# Side-chain swaps in a minibinder for a Rhizobium response regulator

The starting design is a helical minibinder of 81 residues that rests its second, third and fourth helices against its target, a response regulator from Rhizobium. Every structure and binding outcome here is computed rather than measured.

Target sequence: MSLEPMRILVIEDDPIDFSLVKKGFEGVDAPVELFHCPSANRVKEMLEARACKIVLLDLSLGRDTGMDVLRMIRADERFAALPVIVLSSSSNHRDVSEGYAAGANAYVEKPLTMELYRRFARAFCAFWVDVAVMT

Starting design: MPSRYERERRELLRLLEERGFDEAAEAVARYLAELREMGASDNALYWQAVMIHEYVQGRATREALEVYFPPELVEVLERAR

The two are predicted to dock like this:
């Protein structure tokens, strides 16, 4: 069993939304460590400095900015295989397609309630903490 | 040489077919093809296939699957678990 926490970069410009993400993960019995990245310009620096293994990208940054961040991550050989989960308030087909085309590993509708944030965090840990250890 | 995704997809579909869950195998294949048509990379598809595989093997809950996958696929997969 790994004793090291899964290091997650959370790219989110809204401190209230980050607080909700953080509170969702506080209820999960899994070893995770969240690093908050409030802007696009520090993303690669923080990925490297914190040795993050997975990214949670909130498109509330601005749709164009969020997609540019995703493309930037994929263009860098160091992070080309890094899992990136996109959170968005939009689930229409065009937006989902743009997310996958830009390199998302999963595209998830942004939770609307604290209980849904807890559910999201449980599901995230079930797949990404366990799967990342195996891969 | 087949990619990691191609190997994982083949293994997952073979497992479902060997267990007699042909409907689930067809649904999974269609879902992954739809993601490919939307522009998903082999890396993204690999991860999607691995999550489905973990669920089929009993290592993930329905609640977790419902966060990432459409309900129609979740229903078919639940019958194959």
């Amino acid at each position: 069993m790994s004793l090291e926490p899964m290091r997650i970069l959370v790219i989110e410009d809204d401190p209230i939304d980050f607080s909700l993400v953080k509170k969702g993960f506080e209820g999960v019995d899994a070893p995770v460590e969240l690093f908050h990245c409030p802007s696009a310009n520090r993303v690669k620096e923080m990925l490297e400095a914190r040795a993050c293994k997975i990214v949670l990208l909130d498109l509330s940054l601005g749709r164009d900015t969020g997609m540019d961040v995703l493309r930037m991550i994929r263009a860098d050989e160091r992070f080309a295989a890094l899992p990136v989960i996109v959170l968005s308030s939009s689930s229409n087909h065009r937006d989902v397609s743009e997310g996958y085309a830009a390199g998302a590993n999963a595209y998830v509708e942004k939770p609307l309630t604290m209980e849904l944030y807890r559910r999201f965090a449980r599901a995230f840990c079930a797949f990404w903490v366990d799967v990342a250890v195996m891969t | 040489m087949p990619s990691r995704y191609e190997r994982e997809r083949r293994e997952l579909l073979r497992l479902l077919e060997e267990r007699g869950f042909d409907e689930a195998a067809e649904a999974v294949a269609r879902y992954l093809a739809e993601l490919r048509e939307m522009g998903a990379s082999d890396n993204a598809l690999y991860w999607q296939a691995v999550m489905i595989h973990e669920y089929v093997q009993g290592r993930a809950t329905r609640e977790a699957l419902e966060v990432y996958f459409p309900p129609e696929l979740v229903e078919v997969l639940e019958r194959a678990r």

The binder's L35, M38 and A40 cover the target helix bearing H93, V96, S97 and Y100. From binder helix 3, Q48 hydrogen-bonds to target Y100 and the N105 backbone, while W47, M51 and E54 meet target W128, F127 and V131, respectively. In helix 4, A64, V67 and Y68 gather around target A123, Y68 also reaches target A106 and V108, and E63 forms salt bridges with target R119 and R122.

Each mutant is made from the parent, meaning the best design so far, and compared with it. Swaps always name binder residues.

## Mutant 1

Q: What does N43F/E54Q/A64L/Y68D do?

A: It brings a large predicted loss. Y68 lay against target A106, V108, A123 and F127, whereas aspartate only grazes that area. Replacing a ring with a charge on a nonpolar surface is a likely cost, though Q54 also gives up target V131. The wider reach of F43 and L64 does not compensate.

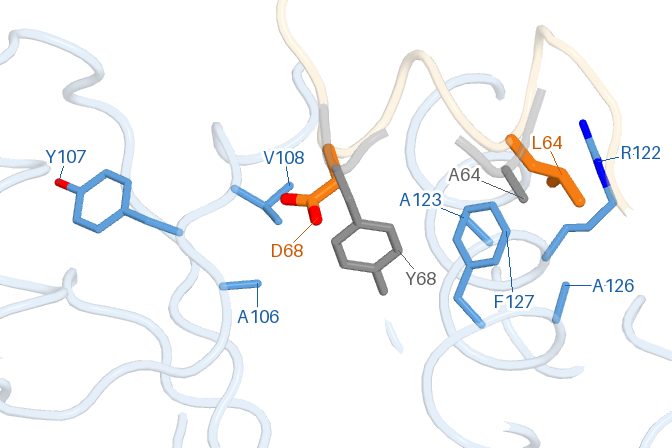
Y68D and A64L near target A106, V108, A123 and F127, with old side chains gray, new ones orange and target residues blue. Each close-up shows one of several predicted models, with close polar atoms joined by dashes; the discussion ignores those that don't recur across predictions.

## Mutant 2

Q: How does A40V/A64M fare?

A: It underperforms badly in silico. V40 still touches target Y100, and M64 still touches target A123 and F127. New contacts even appear elsewhere, so the contacts do not explain the loss. One of the larger side chains may fit poorly.

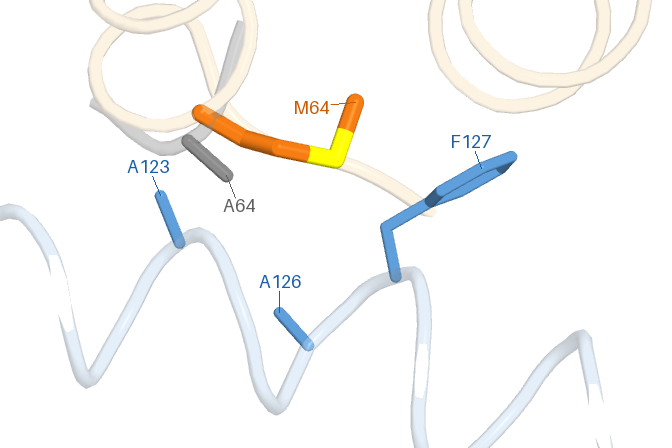
A64M beside target A123, A126 and F127.

## Mutant 3

Q: What follows from L35I/M38E, both in helix 2?

A: Predicted affinity falls sharply. I35 loses leucine's contact with target Y100. E38 hydrogen-bonds to target H93, but lacks methionine's contact with target V96 and its backbone hydrogen bond to target S97. Reduced nonpolar coverage of this helix may be the cause, through either swap.

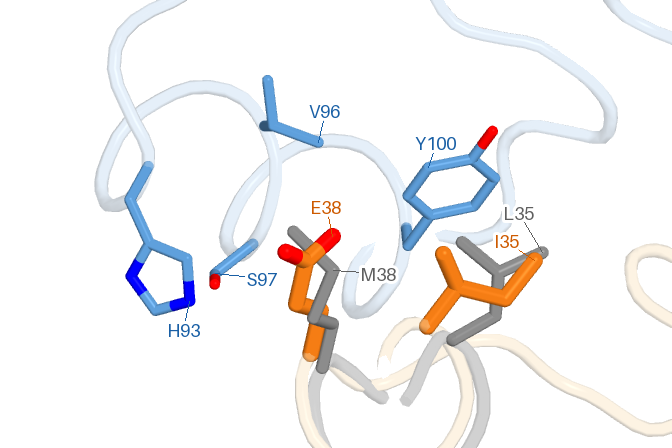
M38E and L35I beside target H93, V96, S97 and Y100.

## Mutant 4

Q: Where does Q48M/M51Q/V67N/Y68R rank?

A: It ranks far lower. In the parent, Q48 hydrogen-bonds to target Y100 and N105, while M51, V67 and Y68 cover the surface around target A123 and F127. The mutant cannot be placed reliably, so its contacts are unknown. Reversing the polar and nonpolar pattern plausibly spoils the fit.

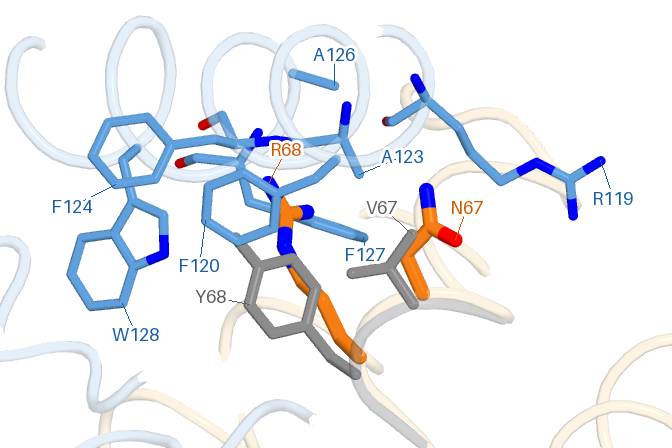
Y68R and V67N, with the mutant laid onto the parent's pose, near target R119, A123, F127 and W128.

## Mutant 5

Q: What does A64V do on its own?

A: It is predicted to bind much more tightly and becomes the parent. Alanine touched target A123 and F127, while valine touches just A123. Elsewhere, binder A44 meets target N105, W47 meets target T135, and E66 forms a salt bridge with target R119. Those additions also appeared in mutant 2, so they cannot alone explain the gain. A compact, branched side chain may simply fit better against target A123.

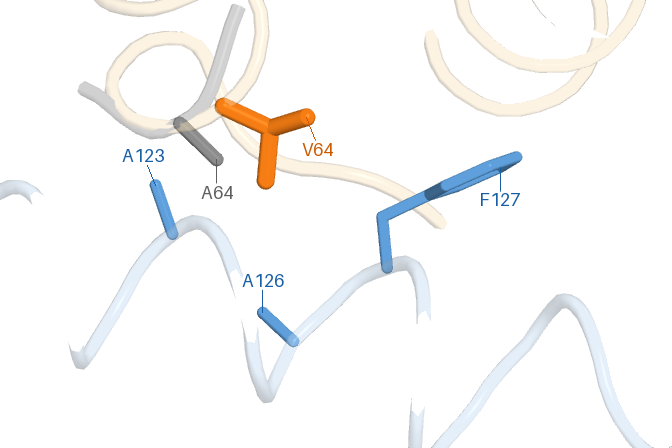
A64V beside target A123, A126 and F127.

## Mutant 6

Q: How does A44N/Y46H/Q48M/E54F, all in helix 3, compare?

A: The predicted loss is large. The parent's A44 and E54 rest on target N105 and V131, and its Q48 supplies hydrogen bonds, but no dependable pose emerges for the mutant. Q48M is shared with mutant 4, which makes it a suspect without isolating it.

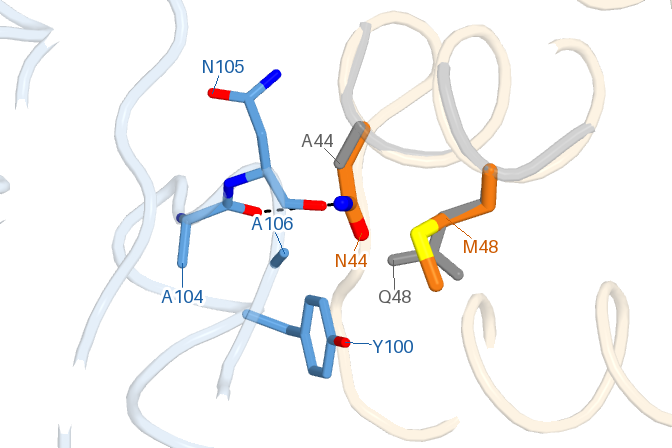
A44N and Q48M near target Y100, A104, N105 and A106.

## Mutant 7

Q: What is the effect of W47N/A60L?

A: This mutant outperforms the parent in silico, and both swaps carry forward. N47 gives up tryptophan's contacts with target A132 and T135, but stays against target F127 and W128 and adds a hydrogen bond to target N105. In the binder's loop, A60 had no lasting contact in the parent, whereas L60 reaches target A126. Binder V67 also gains target V108. Either swap could account for the improvement.

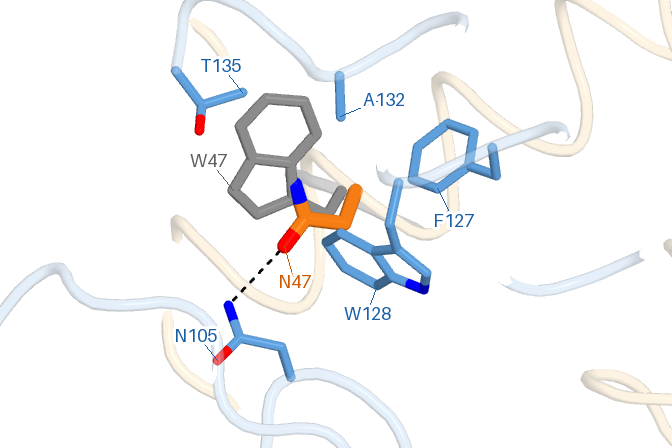
W47N among target N105, F127, W128, A132 and T135.

## Mutant 8

Q: What happens with E8F/S41T/N43S/Y68F?

A: Predicted affinity drops steeply. The parent's Y68 now hydrogen-bonds to target W128, and phenylalanine loses that bond despite touching more nonpolar residues. Binder L35 also loses target Y100, and M38 loses target H93 and S97. Positions 8, 41 and 43 have little or no target contact before or after, so the missing hydroxyl is a plausible but unproven cause.

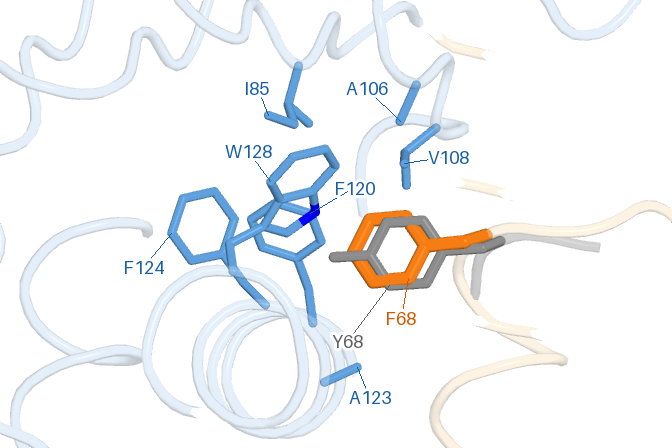
Y68F among target A106, V108, F120, A123, F124 and W128.

## Mutant 9

Q: How does L35I/N47R perform?

A: It is predicted to bind far more weakly. I35 keeps target Y100 this time. R47 stays against target W128, but loses target F127 and the hydrogen bond to target N105. Arginine may be ill-suited to this spot, although L35I also figured in mutant 3 and could share the blame.

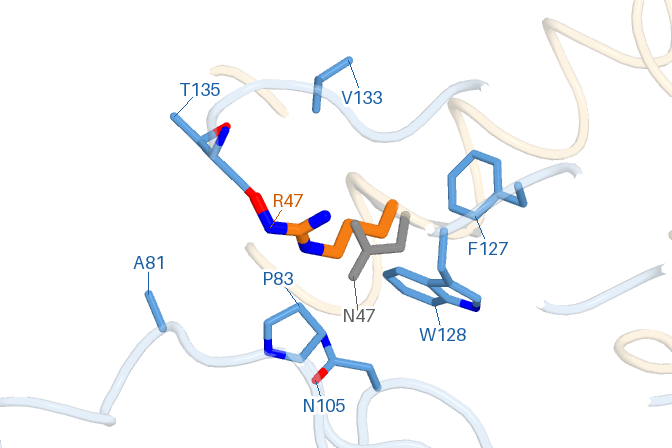
N47R near target N105, F127, W128 and T135.

## Mutant 10

Q: Where does M38F/E63R place?

A: It ranks lower than the parent. F38 retains target H93, S97 and Y100 but misses V96. R63 loses glutamate's salt bridge to target R122 and puts a positive charge near target R119. Repulsion, a poorer fit of the rigid ring, or both could be responsible.

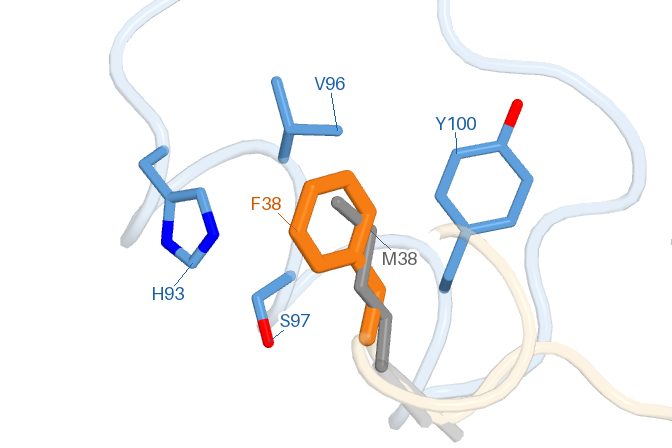
M38F beside target H93, V96, S97 and Y100.

## Mutant 11

Q: What comes of A44S/N47D?

A: The result is a predicted loss. S44 keeps alanine's contact with target N105 and adds a hydrogen bond to the target's A104 backbone. D47 preserves asparagine's contacts with target N105, F127 and W128. Nothing in these contacts accounts for the decline.

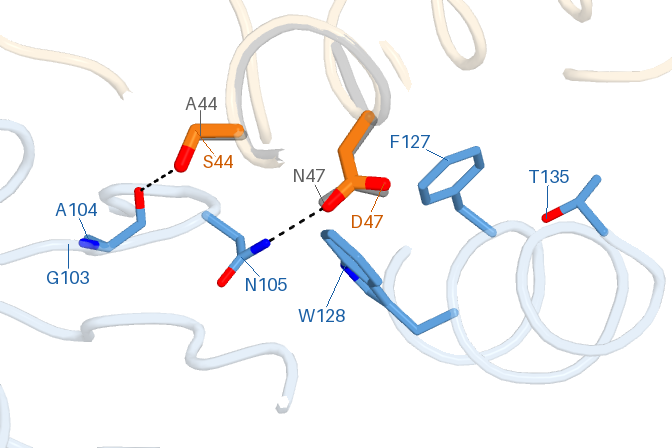
N47D and A44S near target A104, N105, F127 and W128.

## Mutant 12

Q: How does Y31F/M38E/N47S/Y68D fare?

A: It underperforms by a wide margin in silico. Position 31 stays off the interface, but E38 keeps only target S97, S47 keeps only target W128, and D68 merely brushes the strand that tyrosine covered. Hydrogen bonds to target Y100, N105 and W128 disappear. With such widespread losses, no single swap can be blamed.

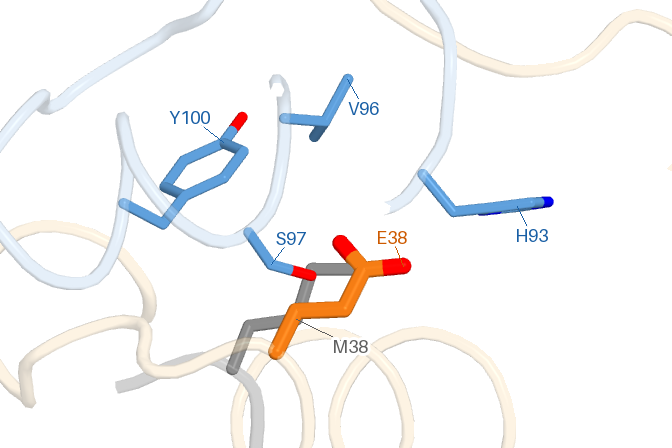
M38E beside target H93, V96, S97 and Y100.

## Mutant 13

Q: What does N43S do on its own?

A: Predicted affinity is essentially unchanged, and the parent stays. N43 only skims target A81 and N105, while serine forms a hydrogen bond to N105. At the interface's edge, such a bond may just replace one with water. This suggests N43S was not the main problem in mutant 8.

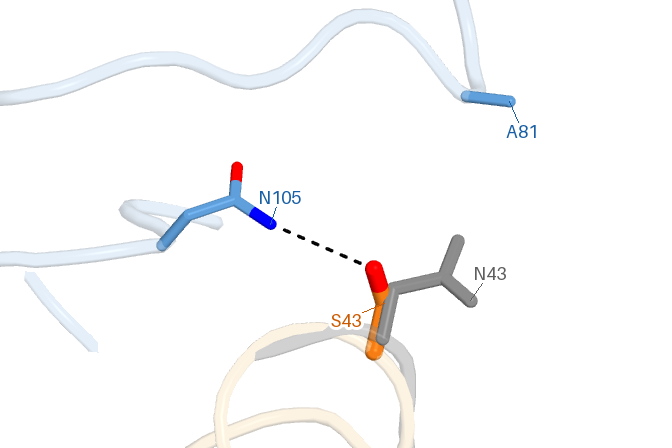
N43S beside target A81 and N105.

## Mutant 14

Q: What is the effect of N47D alone?

A: It ranks about level with the parent and is not kept. Aspartate resembles asparagine in shape, and it retains the hydrogen bond to target N105 and the contacts with target F127 and W128. Mutant 11's loss therefore points to A44S, alone or in combination with D47.

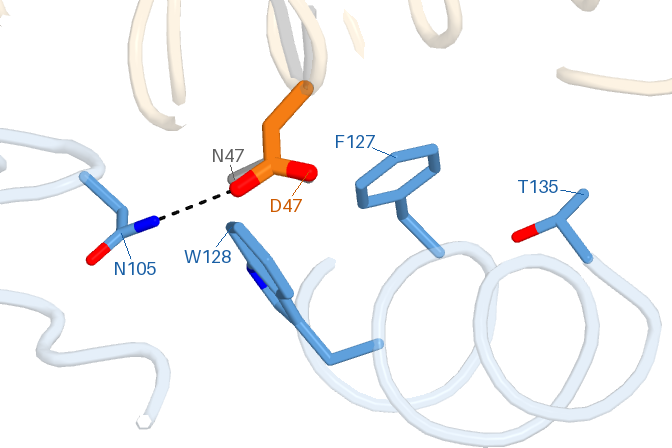
N47D among target N105, F127, W128 and T135.

## Mutant 15

Q: How does L35F/M38K/A44I/E63D compare?

A: Much weaker binding is predicted. F35 still meets target Y100, but K38 retains only target S97, and the shorter D63 loses the salt bridge to target R122. I44 spreads onto target G103 and A104, while the hydrogen bonds from N47 to target N105 and from Q48 to target Y100 vanish. Added bulk may displace these neighbours, though the swaps cannot be separated.

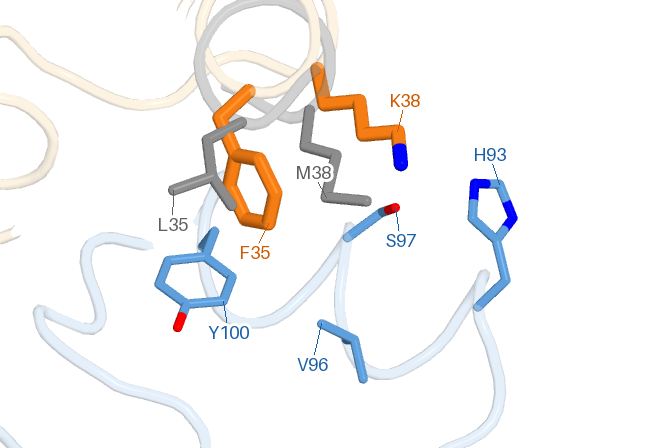
M38K and L35F beside target H93, V96, S97 and Y100.

## Mutant 16

Q: What happens with Q48H/E66D/E78V/A80V?

A: Predicted affinity rises, and this mutant becomes the parent. H48 drops glutamine's bond to the target's N105 backbone, keeps a hydrogen bond to target Y100, and lays its ring against target Y100 and A106. Binder M51, L60 and E63 gain packing with target W128, V131 and R122, respectively. D66 scarcely reaches target R119, and positions 78 and 80 remain off the interface. Q48H is thus the likeliest contributor, but it is not tested alone.

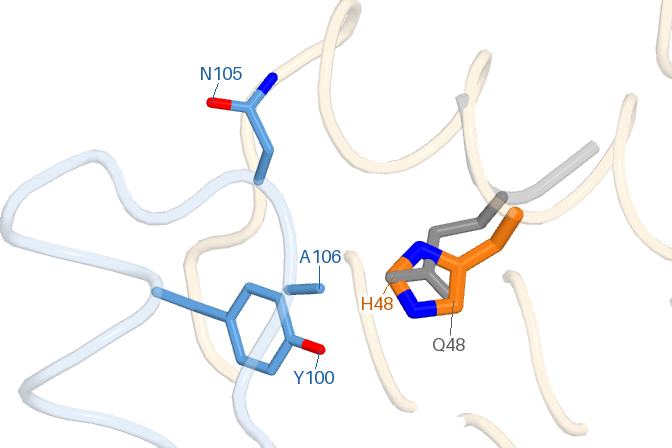
Q48H beside target Y100, N105 and A106.

## What this target wants from a binder

The best design is mutant 16, which carries W47N/Q48H/A60L/A64V/E66D/E78V/A80V relative to the start. It is predicted to bind much more tightly than the starting design, with a confidently modelled interface.

Final design: MPSRYERERRELLRLLEERGFDEAAEAVARYLAELREMGASDNALYNHAVMIHEYVQGRLTREVLDVYFPPELVEVLVRVR

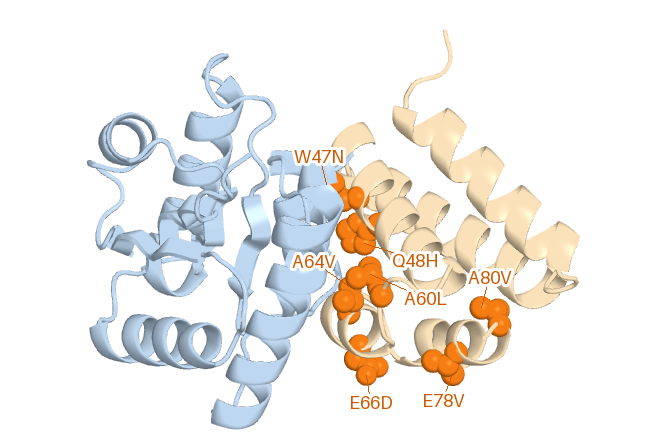
The final complex, with the target pale blue, the binder pale orange and side chains that differ from the start as orange spheres.

The predictions favor nonpolar cover for the target helix from H93 to Y100, supplied by binder L35, M38 and A40. In binder helix 3, they favor side chains that both pack and hydrogen-bond: asparagine or aspartate at 47, facing target N105, F127 and W128, and probably histidine at 48, facing target Y100. Nearby, a small A44 and a nonpolar M51 are retained.

Around target A123, the clearest preference is for valine at binder position 64, the only predicted gain traced to a single swap. It is accompanied by nonpolar L60 and V67, and by Y68, whose ring covers target A106 and V108 while it hydrogen-bonds to target W128. Glutamate at binder position 63 complements the target's R119 and R122.

The predictions disfavor mutants with charges at binder positions 38 or 68, arginine at 47 or 63, isoleucine at 35, methionine at 48, or anything larger than alanine at 44 or valine at 64. These warnings come from combined swaps and remain tentative. An extra contact or hydrogen bond does not by itself ensure a predicted gain.